# A nanobody against PilT

The target was the twitching motility protein PilT from Persicobacter.

Target sequence: MDRIFLDTNVVLDLLLKRKEFLTDAIRLFTLIEYKKIEAVVCPVTYTTASYFLSREKYQNQDELFTWLSILLKTAVVDGEIIQKALHSKFRDFEDSVQHQCAINEGCKVIITRNRKYFQHALLPVMLPKEYLASLEK

Starting nanobody, numbered sequentially along its chain: QVKLQESGGGLVQPGGSLRLSCASSVPLSDFARMGWYRQAPGKQRELVAGIYDDGDITYADSVKGRFTISRDDAKNTVFLQMNSLTTEDTAVYYCNAIDLGGTALQLYWGQGTQVTVSS

Predicted structure:
């Protein structure tokens, strides 16, 4: 079973039903729920999702996050992860932290819509559509 | 307001059977997915069985062959038939539904029904 890392924006595509990306997000999430793949997220995914859902005046965030916590493994972020993130070539610090989480958790690939921001990644980086297509072969 | 109401829990001996029901205040066709989760004392809630709007069904490995999820659209009810129960099946069982009709994903939980497997 593949272990993959999900960039925060991929999770938001599902939660906020972002039209252009929703079909791929649903397909990916279905595989996670069927336990065909194991998905890891950074804790920042939850805090970022909470921010955007609050702007939409979403009710019952706790129930939604309970569900996400069942399906997704949450990476640990400690001082060592922060130090490694600070000493990387990543331009965006949040993406640097996510990258270190993916490495520390033994993820096979990072799934993101922002390939450019992960250009210094030490793991393969794929768009959701690319990853889903790779499973059909 | 969508409401999910579980029933059918109780005390049962190992090897016994129970049938859980989840009644919905809205048609089941409103949901993209319905499912059963369970939470044992001190453990995280886990997926037991799911049924999707395309007809796909999934089961946790620990319950495959013993549990069956089904739905009755006329009664707005989802069922979980639990056979060959063991003490490891002791948990609160929650009905769960996902609705994709709004501007953001909507998720609903029932309040849970206790299942206790004890000799």
């Amino acid at each position: 079973m593949d272990r993959i890392f999900l960039d925060t924006n991929v999770v938001l595509d599902l939660l906020l039903k972002r039209k252009e990306f929703l079909t791929d997000a649903i397909r990916l999430f279905t595989l996670i729920e069927y336990k065909k793949i194991e998905a890891v997220v950074c804790p920042v995914t939850y805090t970022t999702a909470s921010y955007f859902l609050s702007r939409e005046k979403y009710q019952n965030q706790d129930e939604l996050f309970t569900w996400l916590s069942i399906l997704l493994k949450t990476a640990v972020v400690d001082g060592e992860i922060i130090q490694k993130a600070l000493h990387s070539k990543f331009r965006d610090f949040e993406d640097s932290v996510q990258h270190q989480c993916a490495i520390n958790e033994g993820c096979k690939v990072i799934i993101t819509r922002n390939r450019k921001y992960f250009q210094h990644a030490l793991l393969p980086v794929m768009l959701p559509k690319e990853y889903l297509a790779s499973l059909e072969k | 307001q969508v409401k999910l109401q579980e029933s059918g829990g109780g005390l049962v001996q190992p090897g016994g059977s129970l049938r859980l029901s989840c009644a919905s205040s809205v048609p089941l066709s409103d949901f993209a997915r319905m499912g059963w989760y369970r939470q044992a004392p001190g453990k995280q809630r886990e997926l037991v069985a799911g049924i999707y709007d395309d007809g796909d069904i999934t089961y946790a490995d620990s319950v495959k062959g013993r549990f069956t999820i089904s739905r009755d659209d006329a009664k707005n009810t989802v069922f979980l038939q639990m056979n060959s129960l063991t003490t490891e099946d002791t948990a609160v069982y929650y009905c769960n539904a996902i609705d994709l009709g709004g501007t953001a994903l909507q998720l609903y939980w029932g309040q849970g029904t206790q299942v206790t497997v004890s000799s």

All structures and binding effects described here were computed, not measured.

## The binder's CDR loops

The first mutant changed binder Arg33 to Trp, Leu105 to Ile and Gln106 to Lys, and was predicted to bind more loosely than the starting design. Arg33 had formed a salt bridge with target Glu33, Leu105 had nestled against target Leu14, Leu15 and Trp67, and Gln106 had rested on target Tyr58. The mutant could not be placed reliably, so its contacts were unknown, though tryptophan could not have kept the salt bridge.

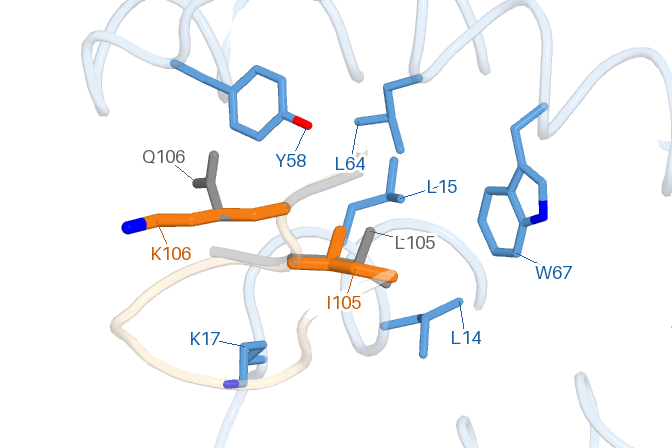
Leu105 to Ile and Gln106 to Lys near target Leu14, Leu15, Tyr58 and Trp67, with old side chains gray, new ones orange and target residues blue. Throughout, dashed lines are the polar contacts of just the one model drawn; the text follows the consensus of the predictions, so the two can differ.

The Leu100 to Val mutant probably bound less strongly than the starting design, according to the prediction. Leu100, in CDR3, had hydrogen-bonded to target Lys17 through its backbone. Valine could in principle do the same, and no dependable model of the complex emerged to explain the loss.

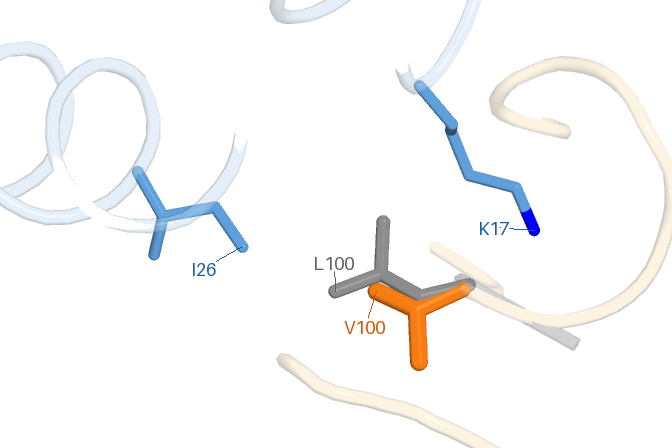
Leu100 to Val, with target Lys17 and Ile26.

Tyr52 to Phe on the binder sent predicted binding far above that of the starting design. This CDR2 tyrosine had hydrogen-bonded to target Glu33 and leaned on target Tyr34, whereas phenylalanine lay against Ile26, Arg27 and Thr30 of the target helix. Removing the hydroxyl apparently let the ring settle elsewhere.

Around it, binder Arg33 gained a hydrogen bond to target Thr30, and target Arg27 gained a salt bridge with binder Asp54 and packing from binder Asp56. In exchange, binder Ile98 left target Trp67, and binder Leu100 and Gly102 lost their backbone bonds to target Lys17. Phe52 was carried forward.

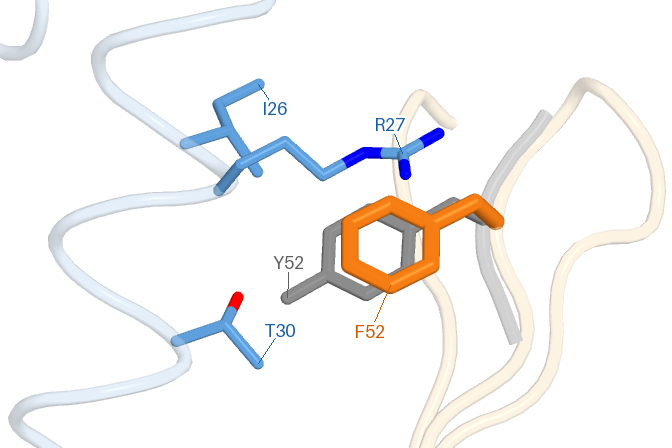
Tyr52 to Phe, with the old binder overlaid on the new pose beside target Ile26, Arg27 and Thr30.

## CDR3 and the surface around target Lys17

For Ile98 to Trp with Thr103 to Asn, the computed effect on binding was favorable. Where Ile98 had no lasting contact, the larger tryptophan reached target Leu14, Ile26 and Trp67, plausibly filling a hydrophobic gap. Asn103 kept threonine's hydrogen bond to target Glu56 and added packing there. Binder Leu100 and Gly102 regained their bonds to target Lys17, while binder Leu105 left target Trp67. Both mutations were kept, and neither could be credited alone.

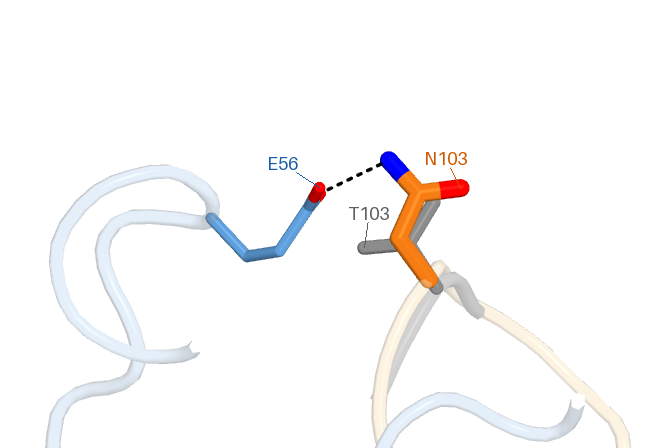
Thr103 to Asn beside target Glu56.

With Asp99 to Glu, Leu105 to Ile and Gln106 to Asn, the modelled association seemed to deteriorate from the best design so far. Asp99 had made a salt bridge with target Lys17, which the longer glutamate only grazed. Ile105 kept leucine's contacts and added target Lys17 and Leu64, while Asn106, like glutamine, only brushed target Tyr58. The lost charge pair may have outweighed the extra packing.

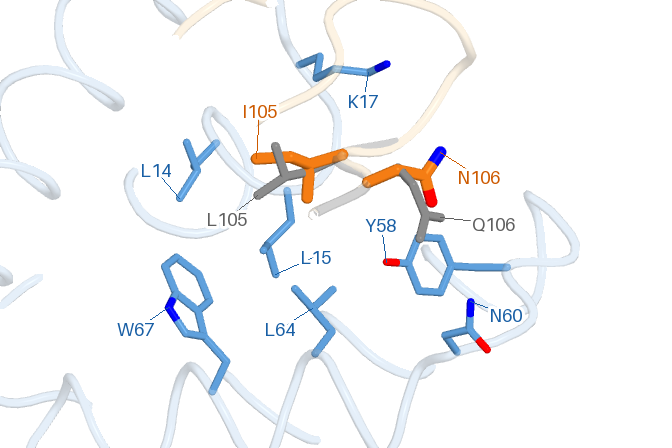
Leu105 to Ile and Gln106 to Asn near target Leu14, Leu15, Lys17, Tyr58 and Leu64.

Once Tyr59 to Gln and Leu105 to Tyr were introduced, the binder was predicted to hold the target far more loosely. Gln59 gained a backbone hydrogen bond to target Tyr34, and Tyr105 reached target Leu64 and Trp67 but lost the backbone bond to target Tyr58. Binder Leu100 and Gly102 also let go of target Lys17, suggesting that the bulky ring displaced the loop.

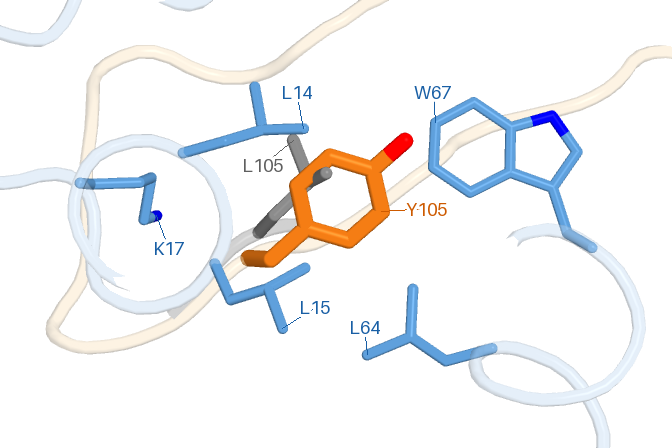
Leu105 to Tyr among target Leu14, Leu15, Lys17, Leu64 and Trp67.

The mutant combining Tyr59 to Gly, Ala104 to Leu and Leu105 to Met was expected to bind much less strongly. Gly59 gained a backbone bond to target Tyr34, Leu104 extended beyond target Tyr58 to Leu16, Leu53 and Glu56, and Met105 added target Trp67. However, binder Asn103 lost its hydrogen bond to target Glu56, and binder Tyr37 and Asp56 lost packing against the target helix. Perhaps the new side chains fitted only at their neighbors' expense.

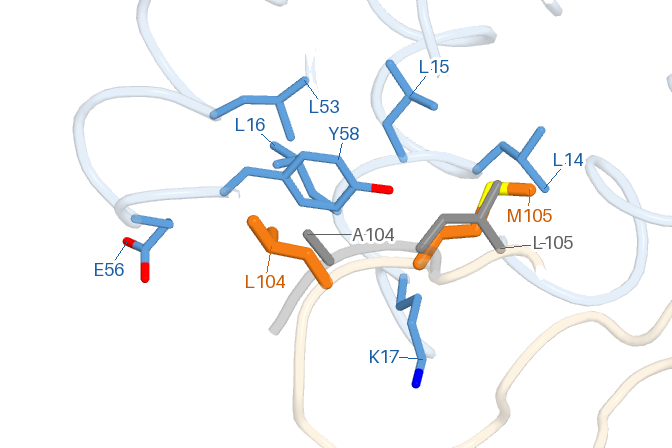
Ala104 to Leu and Leu105 to Met near target Leu14, Leu15, Leu16, Leu53, Glu56 and Tyr58.

Gly101 to Glu left predicted binding about level with the best design so far, and was not kept. Its backbone bond to target Lys17 persisted, although that of binder Leu100 disappeared. Placing an acid near the lysine produced no salt bridge.

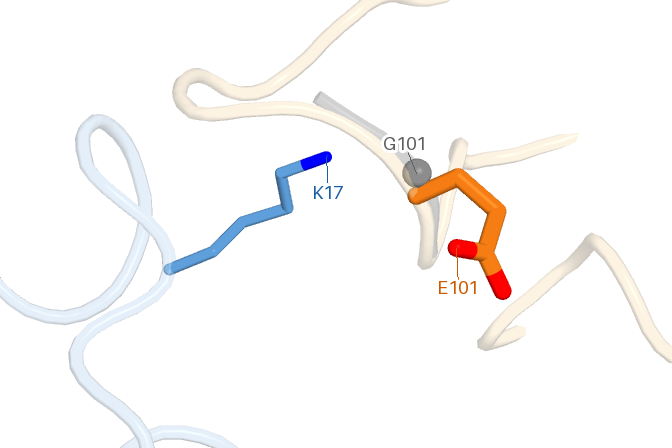
Gly101 to Glu beside target Lys17.

The computed effect of Leu100 to Ser was essentially null, and leucine stayed. Serine lost the backbone bond to target Lys17, suggesting that this bond was dispensable here. Valine had fared worse, perhaps because its branching constrained the loop, but it was tested in an earlier design.

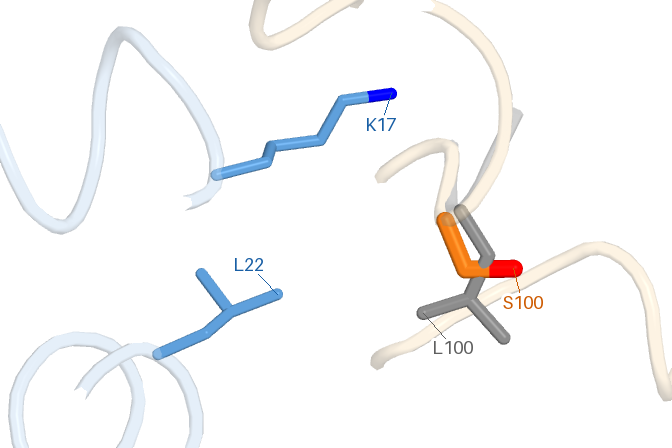
Leu100 to Ser, with target Lys17 and Leu22.

## The CDR2 and CDR3 patches together

With Asp56 to Gln and Gln106 to Ile, the predicted association deteriorated sharply. Asp56 had packed against target Arg27 and formed a salt bridge with it, but neutral glutamine found no stable partner. Binder Phe52 also slipped off that arginine, and binder Arg33 lost its bond to target Thr30. Position 106 still only skimmed target Tyr58, making the missing charge the likelier cause.

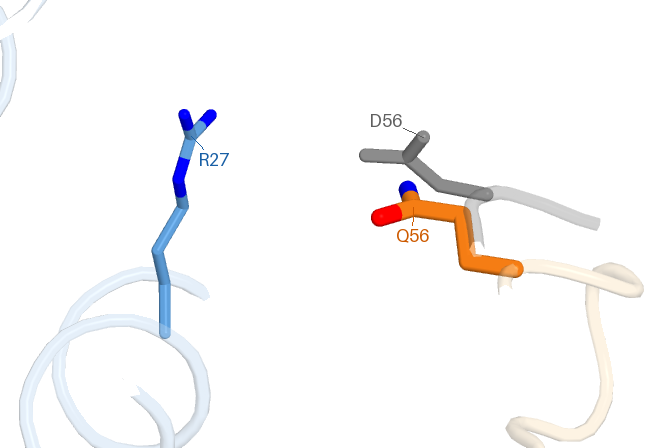
Asp56 to Gln beside target Arg27.

Once Phe52 to Met, Trp98 to Ile and Gly101 to Trp were made, the modelled binder bound far more loosely. Met52 kept target Ile26 but lost Arg27 and Thr30, and Ile98 gave up all of tryptophan's packing. Trp101 retained the backbone bond to target Lys17, while its two neighbors lost theirs. Removing the well-seated rings at 52 and 98 probably mattered, though the mutations were not separated.

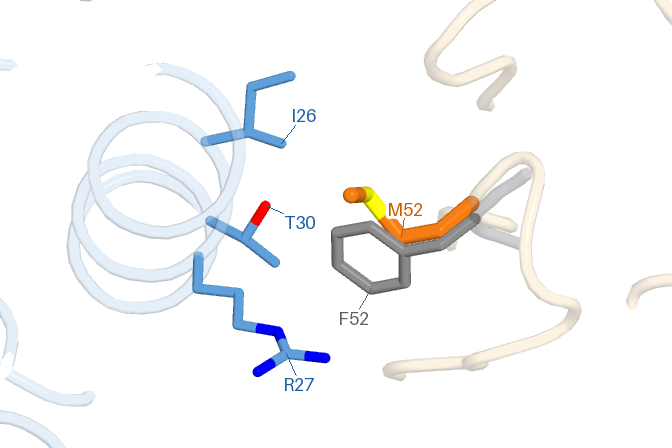
Phe52 to Met, with target Ile26, Arg27 and Thr30.

The mutant with Thr58 to Ser, Asp99 to Gly and Ala104 to Val probably bound more strongly, by the prediction. Ser58 preserved threonine's hydrogen bonds and packing with target Tyr34. Val104 added target Leu53 and Glu56 to alanine's contact with target Tyr58. Binder Arg33 now rested on target Ile26, and binder Leu105 regained target Trp67 while losing its bond to target Tyr58.

Gly99 gave up the salt bridge to target Lys17, so that pairing was not essential. Better packing or a more flexible loop may have compensated. All three mutations were carried forward.

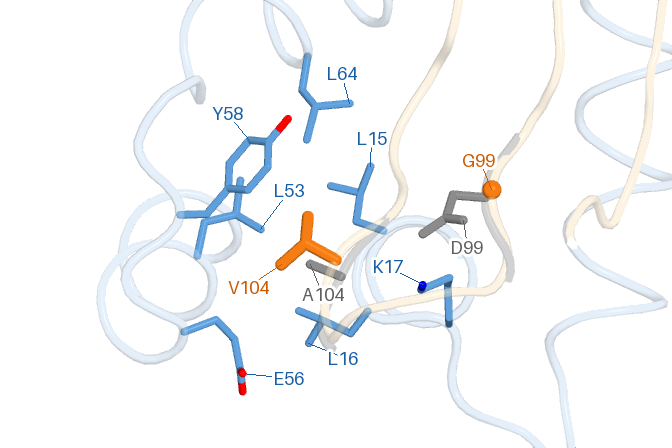
Ala104 to Val and Asp99 to Gly near target Lys17, Leu53, Glu56 and Tyr58.

## CDR1 beside target Ile26

Ala32 to Tyr with Gly101 to Glu brought predicted binding down from the best design so far. Ala32 had scarcely reached target Ile26, whereas tyrosine lay against it and target Leu22, and binder Arg33 lost its own packing on that isoleucine. Glu101 kept the backbone bond to target Lys17. Since Glu101 alone had earlier been neutral, tyrosine was the likelier cause.

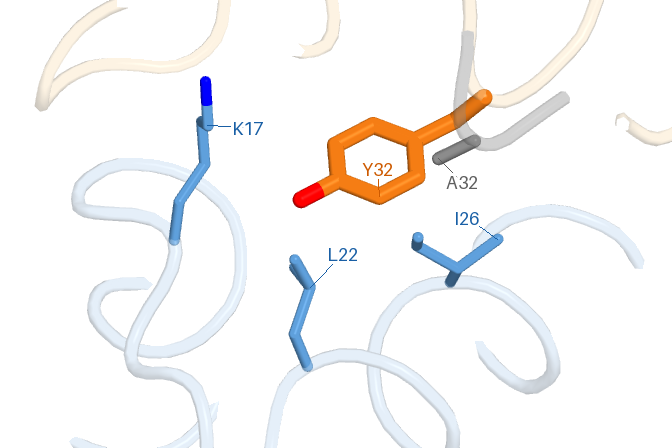
Ala32 to Tyr near target Lys17, Leu22 and Ile26.

For Ala32 to Tyr with Ile57 to Thr, the computed effect was strongly unfavorable. Tyr32 again covered target Leu22 and Ile26 as binder Arg33 withdrew from the latter. Neither residue at 57 made lasting contact, but binder Lys64 came close to target Lys36, where like charges could have added repulsion.

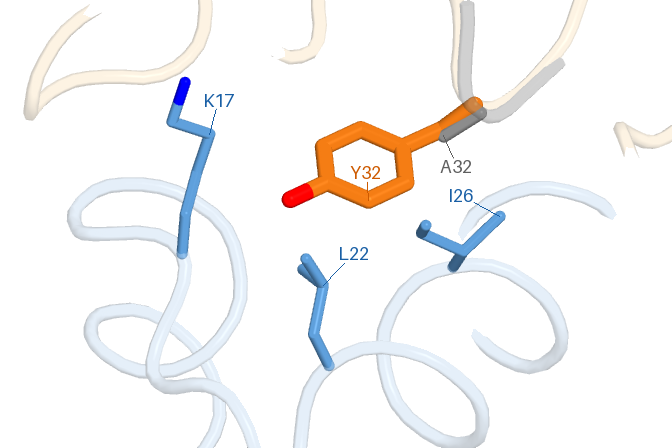
Ala32 to Tyr, with target Lys17, Leu22 and Ile26.

With Ala32 to Tyr, Ile57 to Thr and Gly101 to Glu together, the modelled association seemed much weaker than in the best design so far. Tyr32 touched target Lys17, Leu22 and Ile26, and binder Arg33 again lost its packing. Glu101 kept its backbone bond and Thr57 stayed off the target. No close approach of the lysines appeared, so the contacts left the size of the loss unexplained.

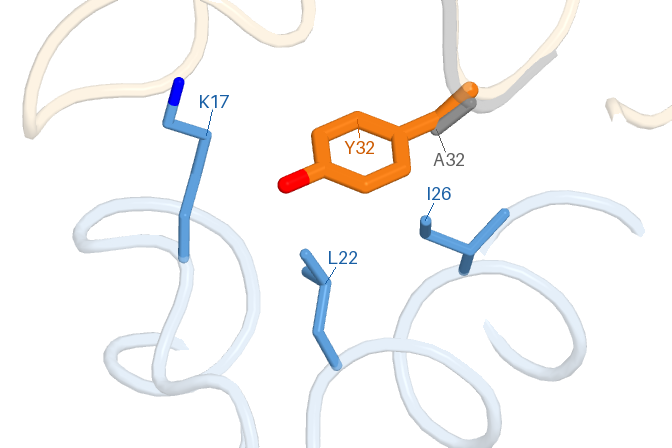
Ala32 to Tyr beside target Lys17, Leu22 and Ile26.

Once Ala32 to Tyr, Gly101 to Glu and Gln106 to Arg were combined, the binder was predicted to bind far more loosely. Arg106 lay against target Tyr58, which glutamine had only brushed, but Glu101 lost its bond to target Lys17. Tyr32 contacted target Lys17, Leu22 and Ile26, and binder Arg33 once more left that isoleucine, suggesting that the two binder residues competed for it.

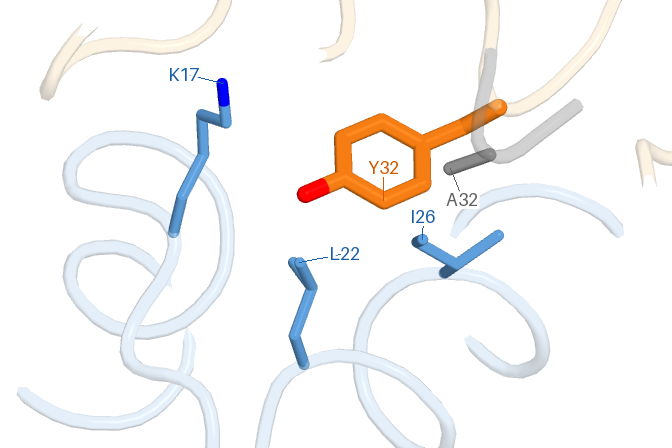
Ala32 to Tyr shown with target Lys17, Leu22 and Ile26.

## The whole interface

The best design overall carried Tyr52 to Phe, Thr58 to Ser, Ile98 to Trp, Asp99 to Gly, Thr103 to Asn and Ala104 to Val. It was predicted to bind far better than the start, with a confidently modelled interface.

Final sequence: QVKLQESGGGLVQPGGSLRLSCASSVPLSDFARMGWYRQAPGKQRELVAGIFDDGDISYADSVKGRFTISRDDAKNTVFLQMNSLTTEDTAVYYCNAWGLGGNVLQLYWGQGTQVTVSS

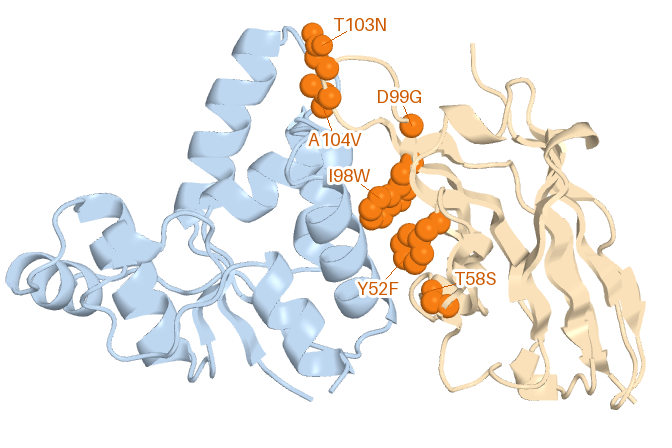
The final complex, with the target pale blue, the binder pale orange and side chains that differ from the start as orange spheres.

Along the target helix, the predictions favored a ring without a hydroxyl at binder position 52, the only gain traced to a single mutation. They favored complementary charges around it, with binder Asp54 and Asp56 facing target Arg27, binder Arg33 facing target Glu33, and binder Asp61 facing target Lys36. A small hydroxyl side chain at binder position 58 suited target Tyr34.

In CDR3, the favored design placed a large aromatic at 98 against target Leu14, Ile26 and Trp67, a hydrogen-bonding side chain at 103 by target Glu56, a compact hydrophobe at 104 by target Leu53 and Tyr58, and leucine at 105 on target Leu14 and Leu15. Binder residues 100 to 102 held target Lys17 through their backbone.

The predictions disfavored mutants that put tyrosine at binder position 32, removed the charge at 33 or 56, or replaced Leu105, although each change came with others. Extra packing often failed to improve predicted binding when established contacts were lost alongside it.